Side-chain swaps in a nanobody against a Priestia 5-formyltetrahydrofolate cyclo-ligase

Target sequence: MEEKKVKRNLMKKNLKELSLLERKEMNKEILSRVENTREWKEARTIGITLSLPFEVETRDIIEKAWGEGKRVAVPKCFPQTHKMEFYQLSSFTELETVQFGIEEPLITAEKISKEALDVIFVPGVIFAKNGYRVGFGGGYYDRYLQNYRGKKISIAFHIQIADFVPIEPHDIPVSKIITNQEVLICE

Starting nanobody: QVQLVESGGGLVQAGGSLRLSCAASESISSFDYMGWFRQAPGPEREFVATIDIINGITYYRNSVKGRFTISRDNAKNTVYLQMNNMKPEDTAVYYCAALHVFGITPDDWKSYWGQGTQVTVSS

Modelled complex:
Amino acid sequence: MEEKKVKRNLMKKNLKELSLLERKEMNKEILSRVENTREWKEARTIGITLSLPFEVETRDIIEKAWGEGKRVAVPKCFPQTHKMEFYQLSSFTELETVQFGIEEPLITAEKISKEALDVIFVPGVIFAKNGYRVGFGGGYYDRYLQNYRGKKISIAFHIQIADFVPIEPHDIPVSKIITNQEVLICE
Amino acid sequence: QVQLVESGGGLVQAGGSLRLSCAASESISSFDYMGWFRQAPGPEREFVATIDIINGITYYRNSVKGRFTISRDNAKNTVYLQMNNMKPEDTAVYYCAALHVFGITPDDWKSYWGQGTQVTVSS
């Protein structure tokens, strides 16, 4: 627990040191690789986060999904119950800014069931080549994914890839990690 | 210790303009966000505007969008709020805030707050 927190903080520092030009180029490479996956091409409905400032940019991926006629669902977290739900997003005008640039779906948005999500893009801070990750803490995705049967893919900058991450009994791995340098098939 | 100091508050007539400044005791590039909140008489501070320090993207409460502009000057370690076409409902104590984001939910964040500056809009 404390070890993971130290690793998250160090990785976040490294991510913040990437220049805007580096980020732009890396995000472009990731979008290109996402578009070429079978999981993307076959998905009708995707689950994806609205990225934090230091993360891989997801808004370009969301726009690409809309341009291809896919439904997009974005998560809303409920800290009091430790639950997360996905809500349909048809336009960025359907978001509310909660505070400090955090954007969430409007309360009137349509909830999308986990059975309807063909692919979930699973966020994290550090990713191992075997598909496990150090998440943000709080366990929202590991709880949500417990009975999810669709495809699980992560997107990451190449510097977020590690040889090993600690694995706990209820951790759920992804099958593919897409970086600005490669597509990792996870075992 | 992070310190944030607001200035530029005061009295303005409806339709007028004010510019608030927030000086930080350390480089603002160390934060993820900086922004402005306000509190009128009543229990809750409300979000006004935020700037993403990394990307420069700005966010606004709907009621101030188009009238208020948040900006930054990294060299002066200062964030500004330009308030135009002010209305009596903008009357409040305005607080500067800075944020380190460590996770998805606010429980994982660390925030720093200024002491506030009074803004009064006369009708």

The target site combined helical lysines, Lys12 and Lys16, with nonpolar patches around Pro53, Phe100, Cys77 and Tyr140. The binder's CDR1 faced the lysines, CDR2 lay over Pro53, and CDR3 reached toward Cys77, while framework and loop residues surrounded target Phe100. Numbering is sequential along each chain and follows no antibody scheme.

All structures and binding effects here were computed, and none were measured. Each mutant was compared with the parent, the best design up to that point.

The first mutant was Y59S, in CDR2, where the tyrosine had rested against target Gly101 and Glu103. The variant was predicted to bind about as strongly as the parent, which was kept. Serine made no lasting contact, so the ring probably contributed little.

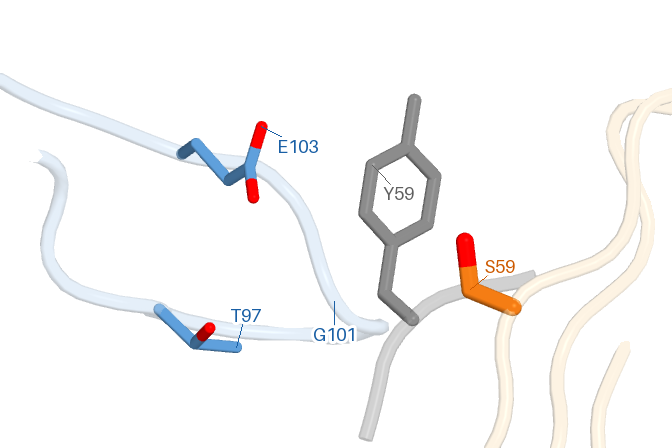
Y59S is shown near target Thr97, Gly101 and Glu103, with the old side chain gray, the new one orange and target residues blue. Here and below, any dashes link polar atoms that lie close in one sampled model; a bond that most other predictions lack is treated as absent in the text.

In S30F+N55G+Y59H+L99R, binder Ser30 had a backbone hydrogen bond to target Lys16, and Asn55 grazed Leu20, Arg23 and Pro53. Binder Tyr59 met target Gly101 and Glu103, and Leu99 met Phe100. The set seemed to hurt predicted binding and was dropped. The complex could not be modelled with confidence. A charge beside the target's Phe100 ring may have been costly, but no swap could be singled out.

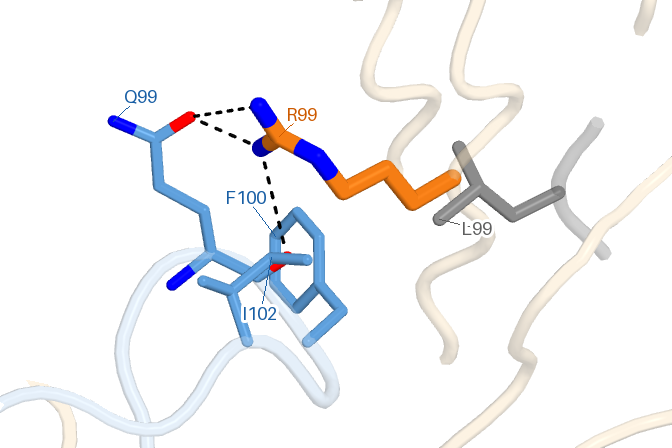
L99R is shown with target Gln99, Phe100 and Ile102.

I104L changed a CDR3 residue that touched target Cys77 and Phe136. With it installed, the nanobody was expected to be a superior binder, and it became the parent. Leucine kept those neighbors and reached target Tyr140 and Tyr141, while binder Phe47 gained contact with target Phe100. Moving the branch point farther from the backbone probably suited this aromatic pocket.

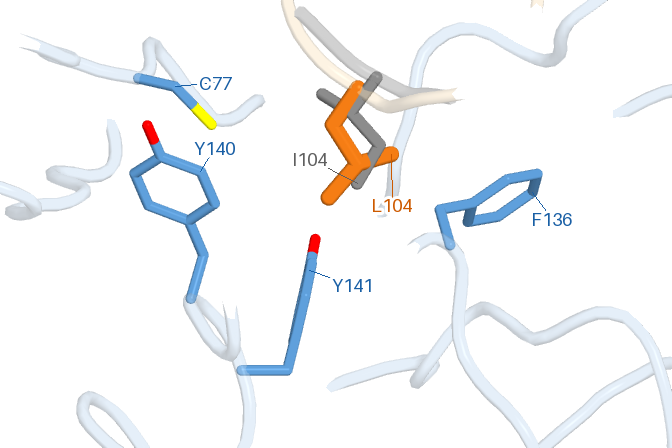
I104L is shown among target Cys77, Phe136, Tyr140 and Tyr141.

T105G removed the neighboring side chain, which had lain against target Cys77, Pro79 and Tyr140. The swap diminished predicted affinity and was discarded. Glycine held no contact, binder Leu104 lost target Tyr140, and binder Phe47 left target Phe100 and Gly101. Threonine probably both covered surface and steadied the loop.

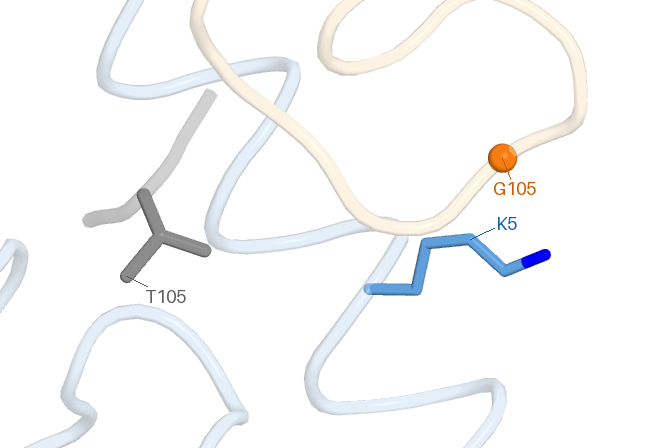
T105G is shown with target Lys5, the old binder superimposed on the new pose.

D107E lengthened a CDR3 acid that touched target Pro79. It appeared to leave computed affinity about where it was, and the parent stayed. Glutamate still met Pro79, which offered no charge for either acid to pair with. Binder Tyr33 lost target Ile102 and binder Thr105 lost target Cys77, at no evident cost.

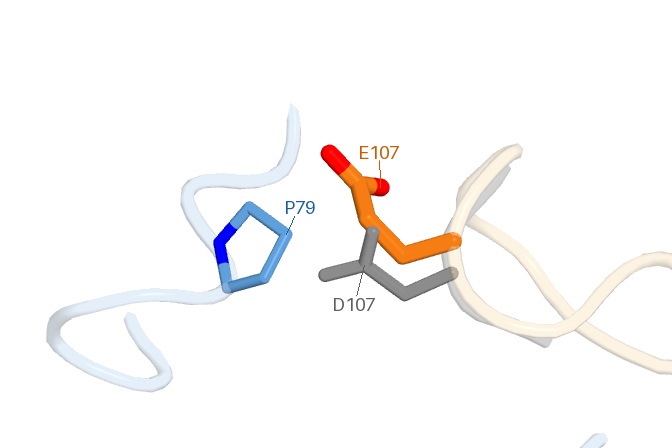
D107E is shown beside target Pro79.

P106V replaced a CDR3 proline that only brushed target Gln99. The mutant was predicted to bind worse and was set aside. Valine brushed the same residue, so the contacts did not explain the result. Proline restricts the backbone and may have helped hold the loop in shape.

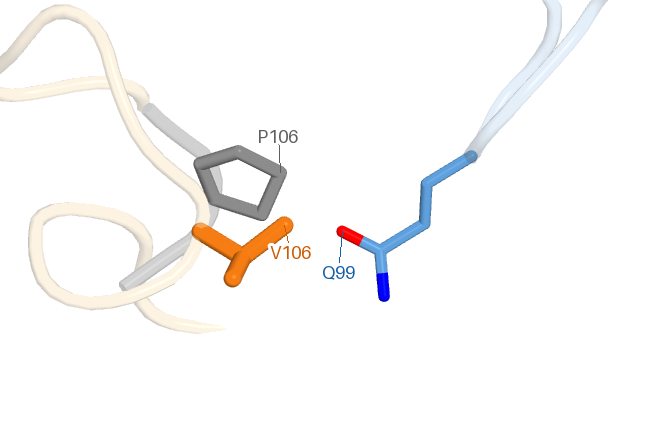
P106V is shown near target Gln99.

I53M+N55L+D107E+D108F spanned CDR2 and CDR3. Binder Ile53 and Asp108 had no stable contacts, Asn55 hydrogen-bonded to the backbone of target Pro53, and Asp107 touched target Pro79. The variant was predicted to bind more strongly and became the parent. Binder Leu55 now rested on target Pro53, Phe108 covered target Gly137 and Gly138, Glu107 skimmed target Pro79 and Tyr140, and Met53 stayed clear. The backbones of binder Ser29 and Phe31 gained hydrogen bonds to target Lys16, although binder Phe47 and Ile54 lost contacts. Added nonpolar cover or better lysine pairing could explain the gain. Only D107E had been tried alone, with no clear effect.

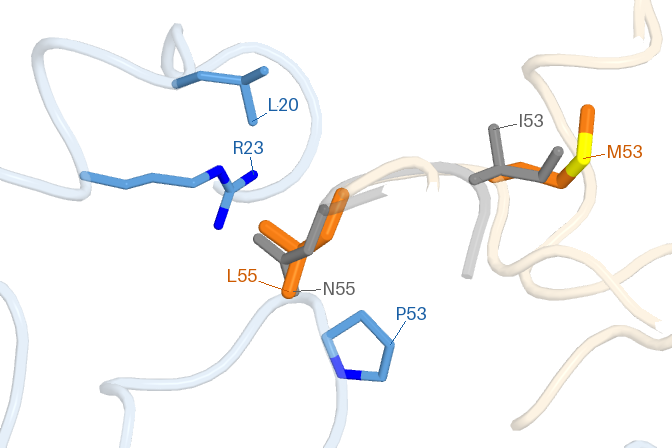
N55L and I53M are shown with target Leu20, Arg23 and Pro53.

In T50N+I54T+L55I+L104Y, binder Thr50 had touched target Phe100 and hydrogen-bonded to its backbone. Binder Ile54 met target Lys16, Pro53 and Phe54, Leu55 met Pro53, and Leu104 filled the pocket by Cys77. The combination seemed to hurt modelled binding and was not kept. Asn50 retained only the hydrogen bond. Thr54 bonded to target Lys16 and touched Arg23 and Pro53, while Ile55 shifted to target Leu20. Tyr104 lay against target Thr49, Leu52, Pro123 and Phe136 and bonded to Glu55. Binder Ser30 lost its bond to target Lys16. The new polar contacts apparently did not repay what was lost.

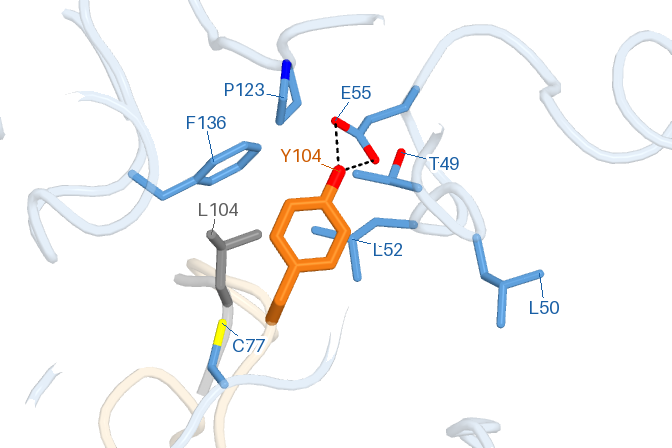
L104Y is shown with target Thr49, Leu50, Leu52, Glu55, Cys77, Pro123 and Phe136.

S29I+S30M+F31L+A97D altered the CDR1 stretch whose backbone bonded to target Lys16, along with an alanine against target Phe100. The mutant was expected to be a far inferior binder and was dropped. The backbone bonds survived and Met30 reached target Lys13, but the pose shifted. Asp97 placed a charge against the target's Phe100 ring, a plausible cause since burying a carboxylate is costly, though it was not tested alone.

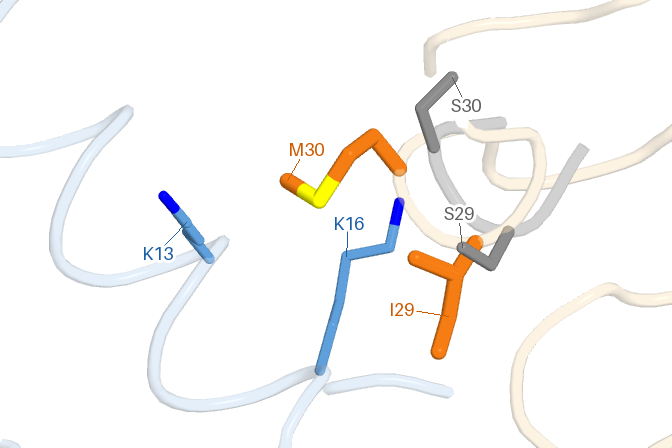
S30M and S29I are shown with target Lys13 and Lys16.

In I54V+I57N+F102W+S111V, binder Ile54 had touched target Lys16, Pro53 and Phe54, and Phe102 had grazed target Asn9, Lys12 and Phe136. Binder Ile57 and Ser111 had no lasting partners. The set enhanced predicted affinity and became the parent. Val54 kept the same neighbors and Asn57 remained free. Trp102 lay along target Arg8, Asn9 and Lys12, and Val111 joined the group around target Phe100, while binder Leu104 lost target Phe136. An indole suits long basic side chains and valine suits an aromatic ring, so either may have contributed.

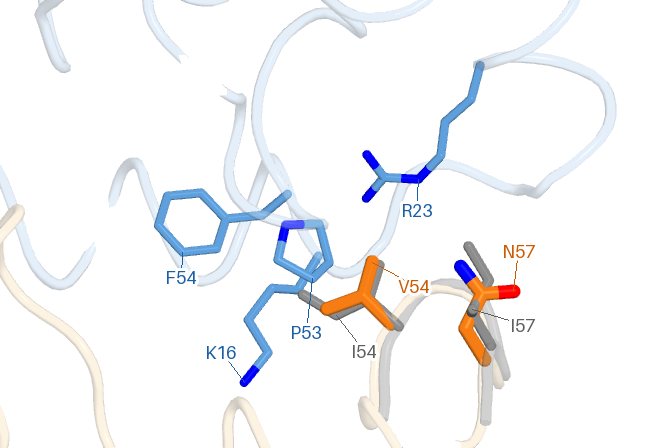
I54V and I57N are shown with target Lys16, Arg23, Pro53 and Phe54.

In D32E+T50G+L99I+L104E, binder Asp32 had formed salt bridges with target Lys12 and Lys16. Binder Thr50 and Leu99 flanked target Phe100, and Leu104 touched target Cys77. The swaps left computed affinity lower and were discarded. Glu32 kept the salt bridges and Ile99 kept its contact, but Gly50 touched nothing steadily and Glu104 only skimmed the target. Binder Val54 lost target Phe54, while Glu107 gained Tyr140. A gap at position 50 and a charge in a nonpolar pocket were the likelier liabilities.

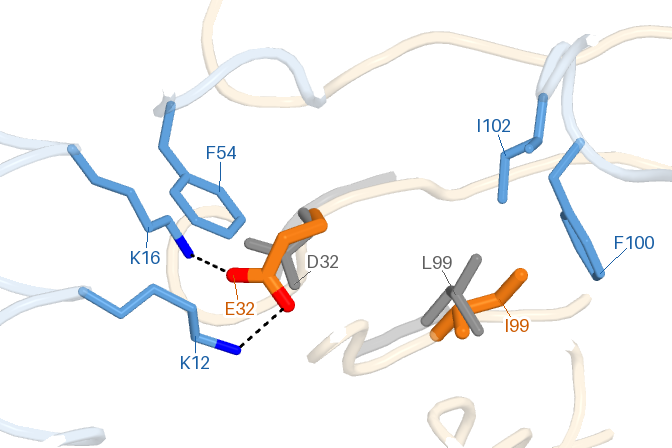
D32E and L99I are shown with target Lys12, Lys16, Phe54, Phe100 and Ile102.

In S30D+T50R+L55A+A97G, binder Ser30 had bonded through its backbone to target Lys16, Thr50 and Ala97 had touched target Phe100, and Leu55 had covered target Pro53. The mutant was predicted to bind worse, so the parent stood. Asp30 kept the bond, and Arg50 touched target Phe100 and bonded to its backbone. Ala55 left target Pro53, Gly97 hardly reached Phe100, and binder Tyr33 lost that ring, though Phe47 gained target Gly101. Thinner cover on both nonpolar patches may have been responsible.

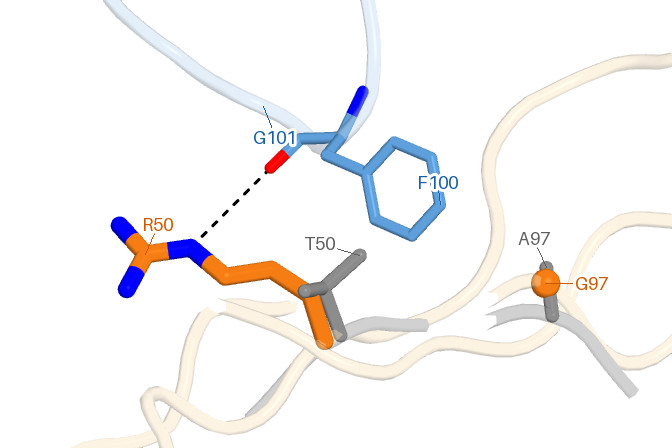
T50R and A97G are shown with target Phe100 and Gly101.

F108T replaced the CDR3 ring lying over target Gly137, Gly138 and Tyr140. The variant was expected to bind about as strongly, and the parent was retained. Threonine made no stable contact, suggesting that the ring was dispensable in this parent and may not have driven the gain it arrived with.

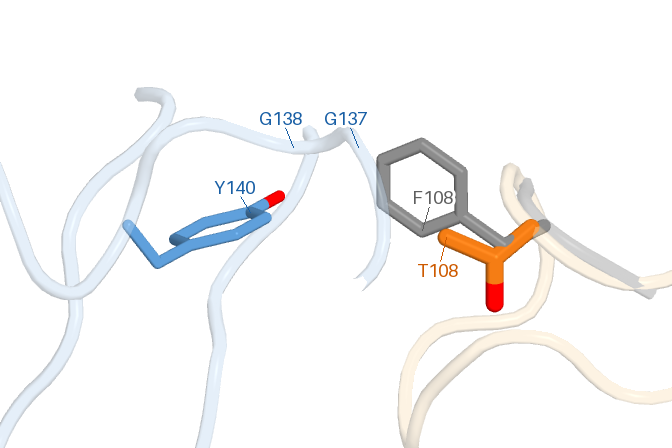
F108T is shown with target Gly137, Gly138 and Tyr140.

T50Y enlarged the CDR2 threonine beside target Phe100. It seemed to hurt predicted binding severely and was dropped. Tyrosine touched target Phe100 and Gly101 and bonded to the Gly101 backbone, and binder Leu104 gained target Leu52. However, binder Val54, Tyr59 and Val111 lost target Phe54, Gly101 and Phe100, respectively. Since mutants carrying asparagine, glycine or arginine here had also fared worse, the position probably needed threonine's particular size and shape.

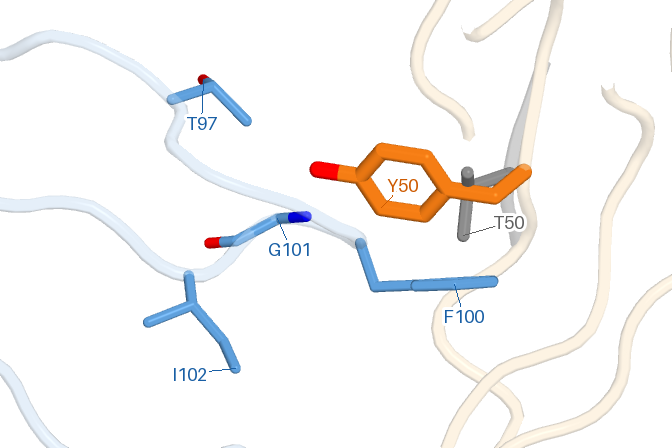
T50Y is shown with target Thr97, Phe100, Gly101 and Ile102.

In S29I+S30T+D52P+L99V, the binder serines had backbone bonds to target Lys16, Asp52 touched target Pro53, and Leu99 touched target Phe100. The mutant was expected to be an inferior binder and was not kept. Ile29 and Thr30 only grazed the lysine, Pro52 lost contact, and Val99 stayed against the ring. Binder Trp102 gained target Phe136, but Val54 lost target Phe54 and Thr105 lost target Pro79. Disturbed CDR1 and CDR2 backbones may have loosened the fit.

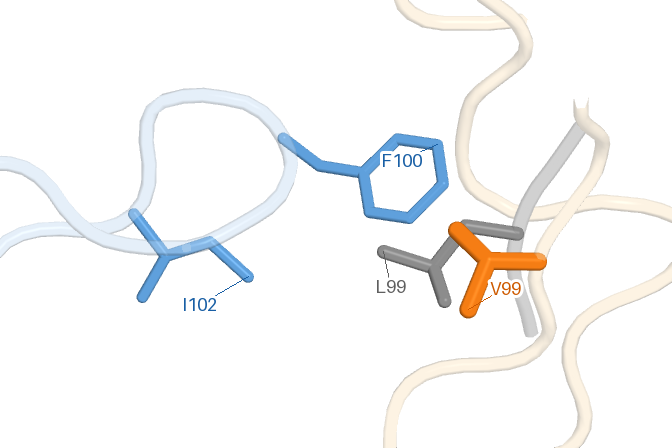
L99V is shown with target Phe100 and Ile102.

The best design carried I53M+I54V+N55L+I57N+F102W+I104L+D107E+D108F+S111V. It was predicted to bind far better than the starting nanobody, with moderate confidence in the modelled interface.

Final nanobody: QVQLVESGGGLVQAGGSLRLSCAASESISSFDYMGWFRQAPGPEREFVATIDMVLGNTYYRNSVKGRFTISRDNAKNTVYLQMNNMKPEDTAVYYCAALHVWGLTPEFWKVYWGQGTQVTVSS

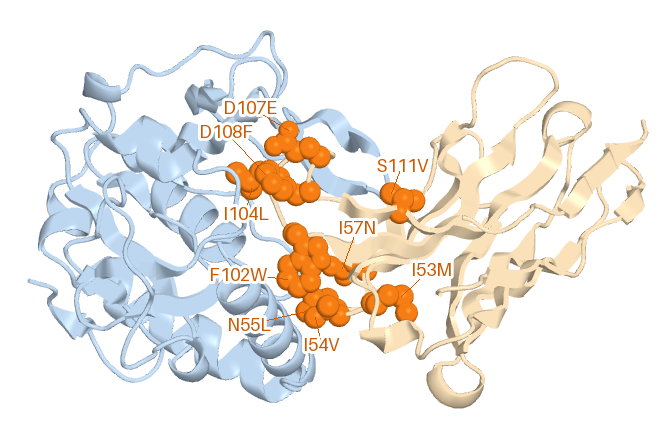
The final complex is shown with the target pale blue, the binder pale orange and the side chains that differ from the start as orange spheres.

The predictions favored a close, uncharged fit around target Phe100, supplied by binder Tyr33, Phe37, Thr50, Ala97, Leu99 and Val111. In CDR3, single swaps supported leucine at 104, threonine at 105 and proline at 106, in the stretch approaching target Cys77 and Pro79. The favored design met target Lys12 and Lys16 with an acid at binder position 32, and Lys16 also with the backbone of residues 29 to 31. Nonpolar residues at binder positions 54 and 55 over target Pro53, and tryptophan at 102 along the basic helix, had support only in combination. Binder positions 59, 107 and 108 tolerated the swaps tried alone. The predictions argued against a bulky ring at 50, glycine at 105 and valine at 106, and more tentatively against charges at 97, 99 or 104.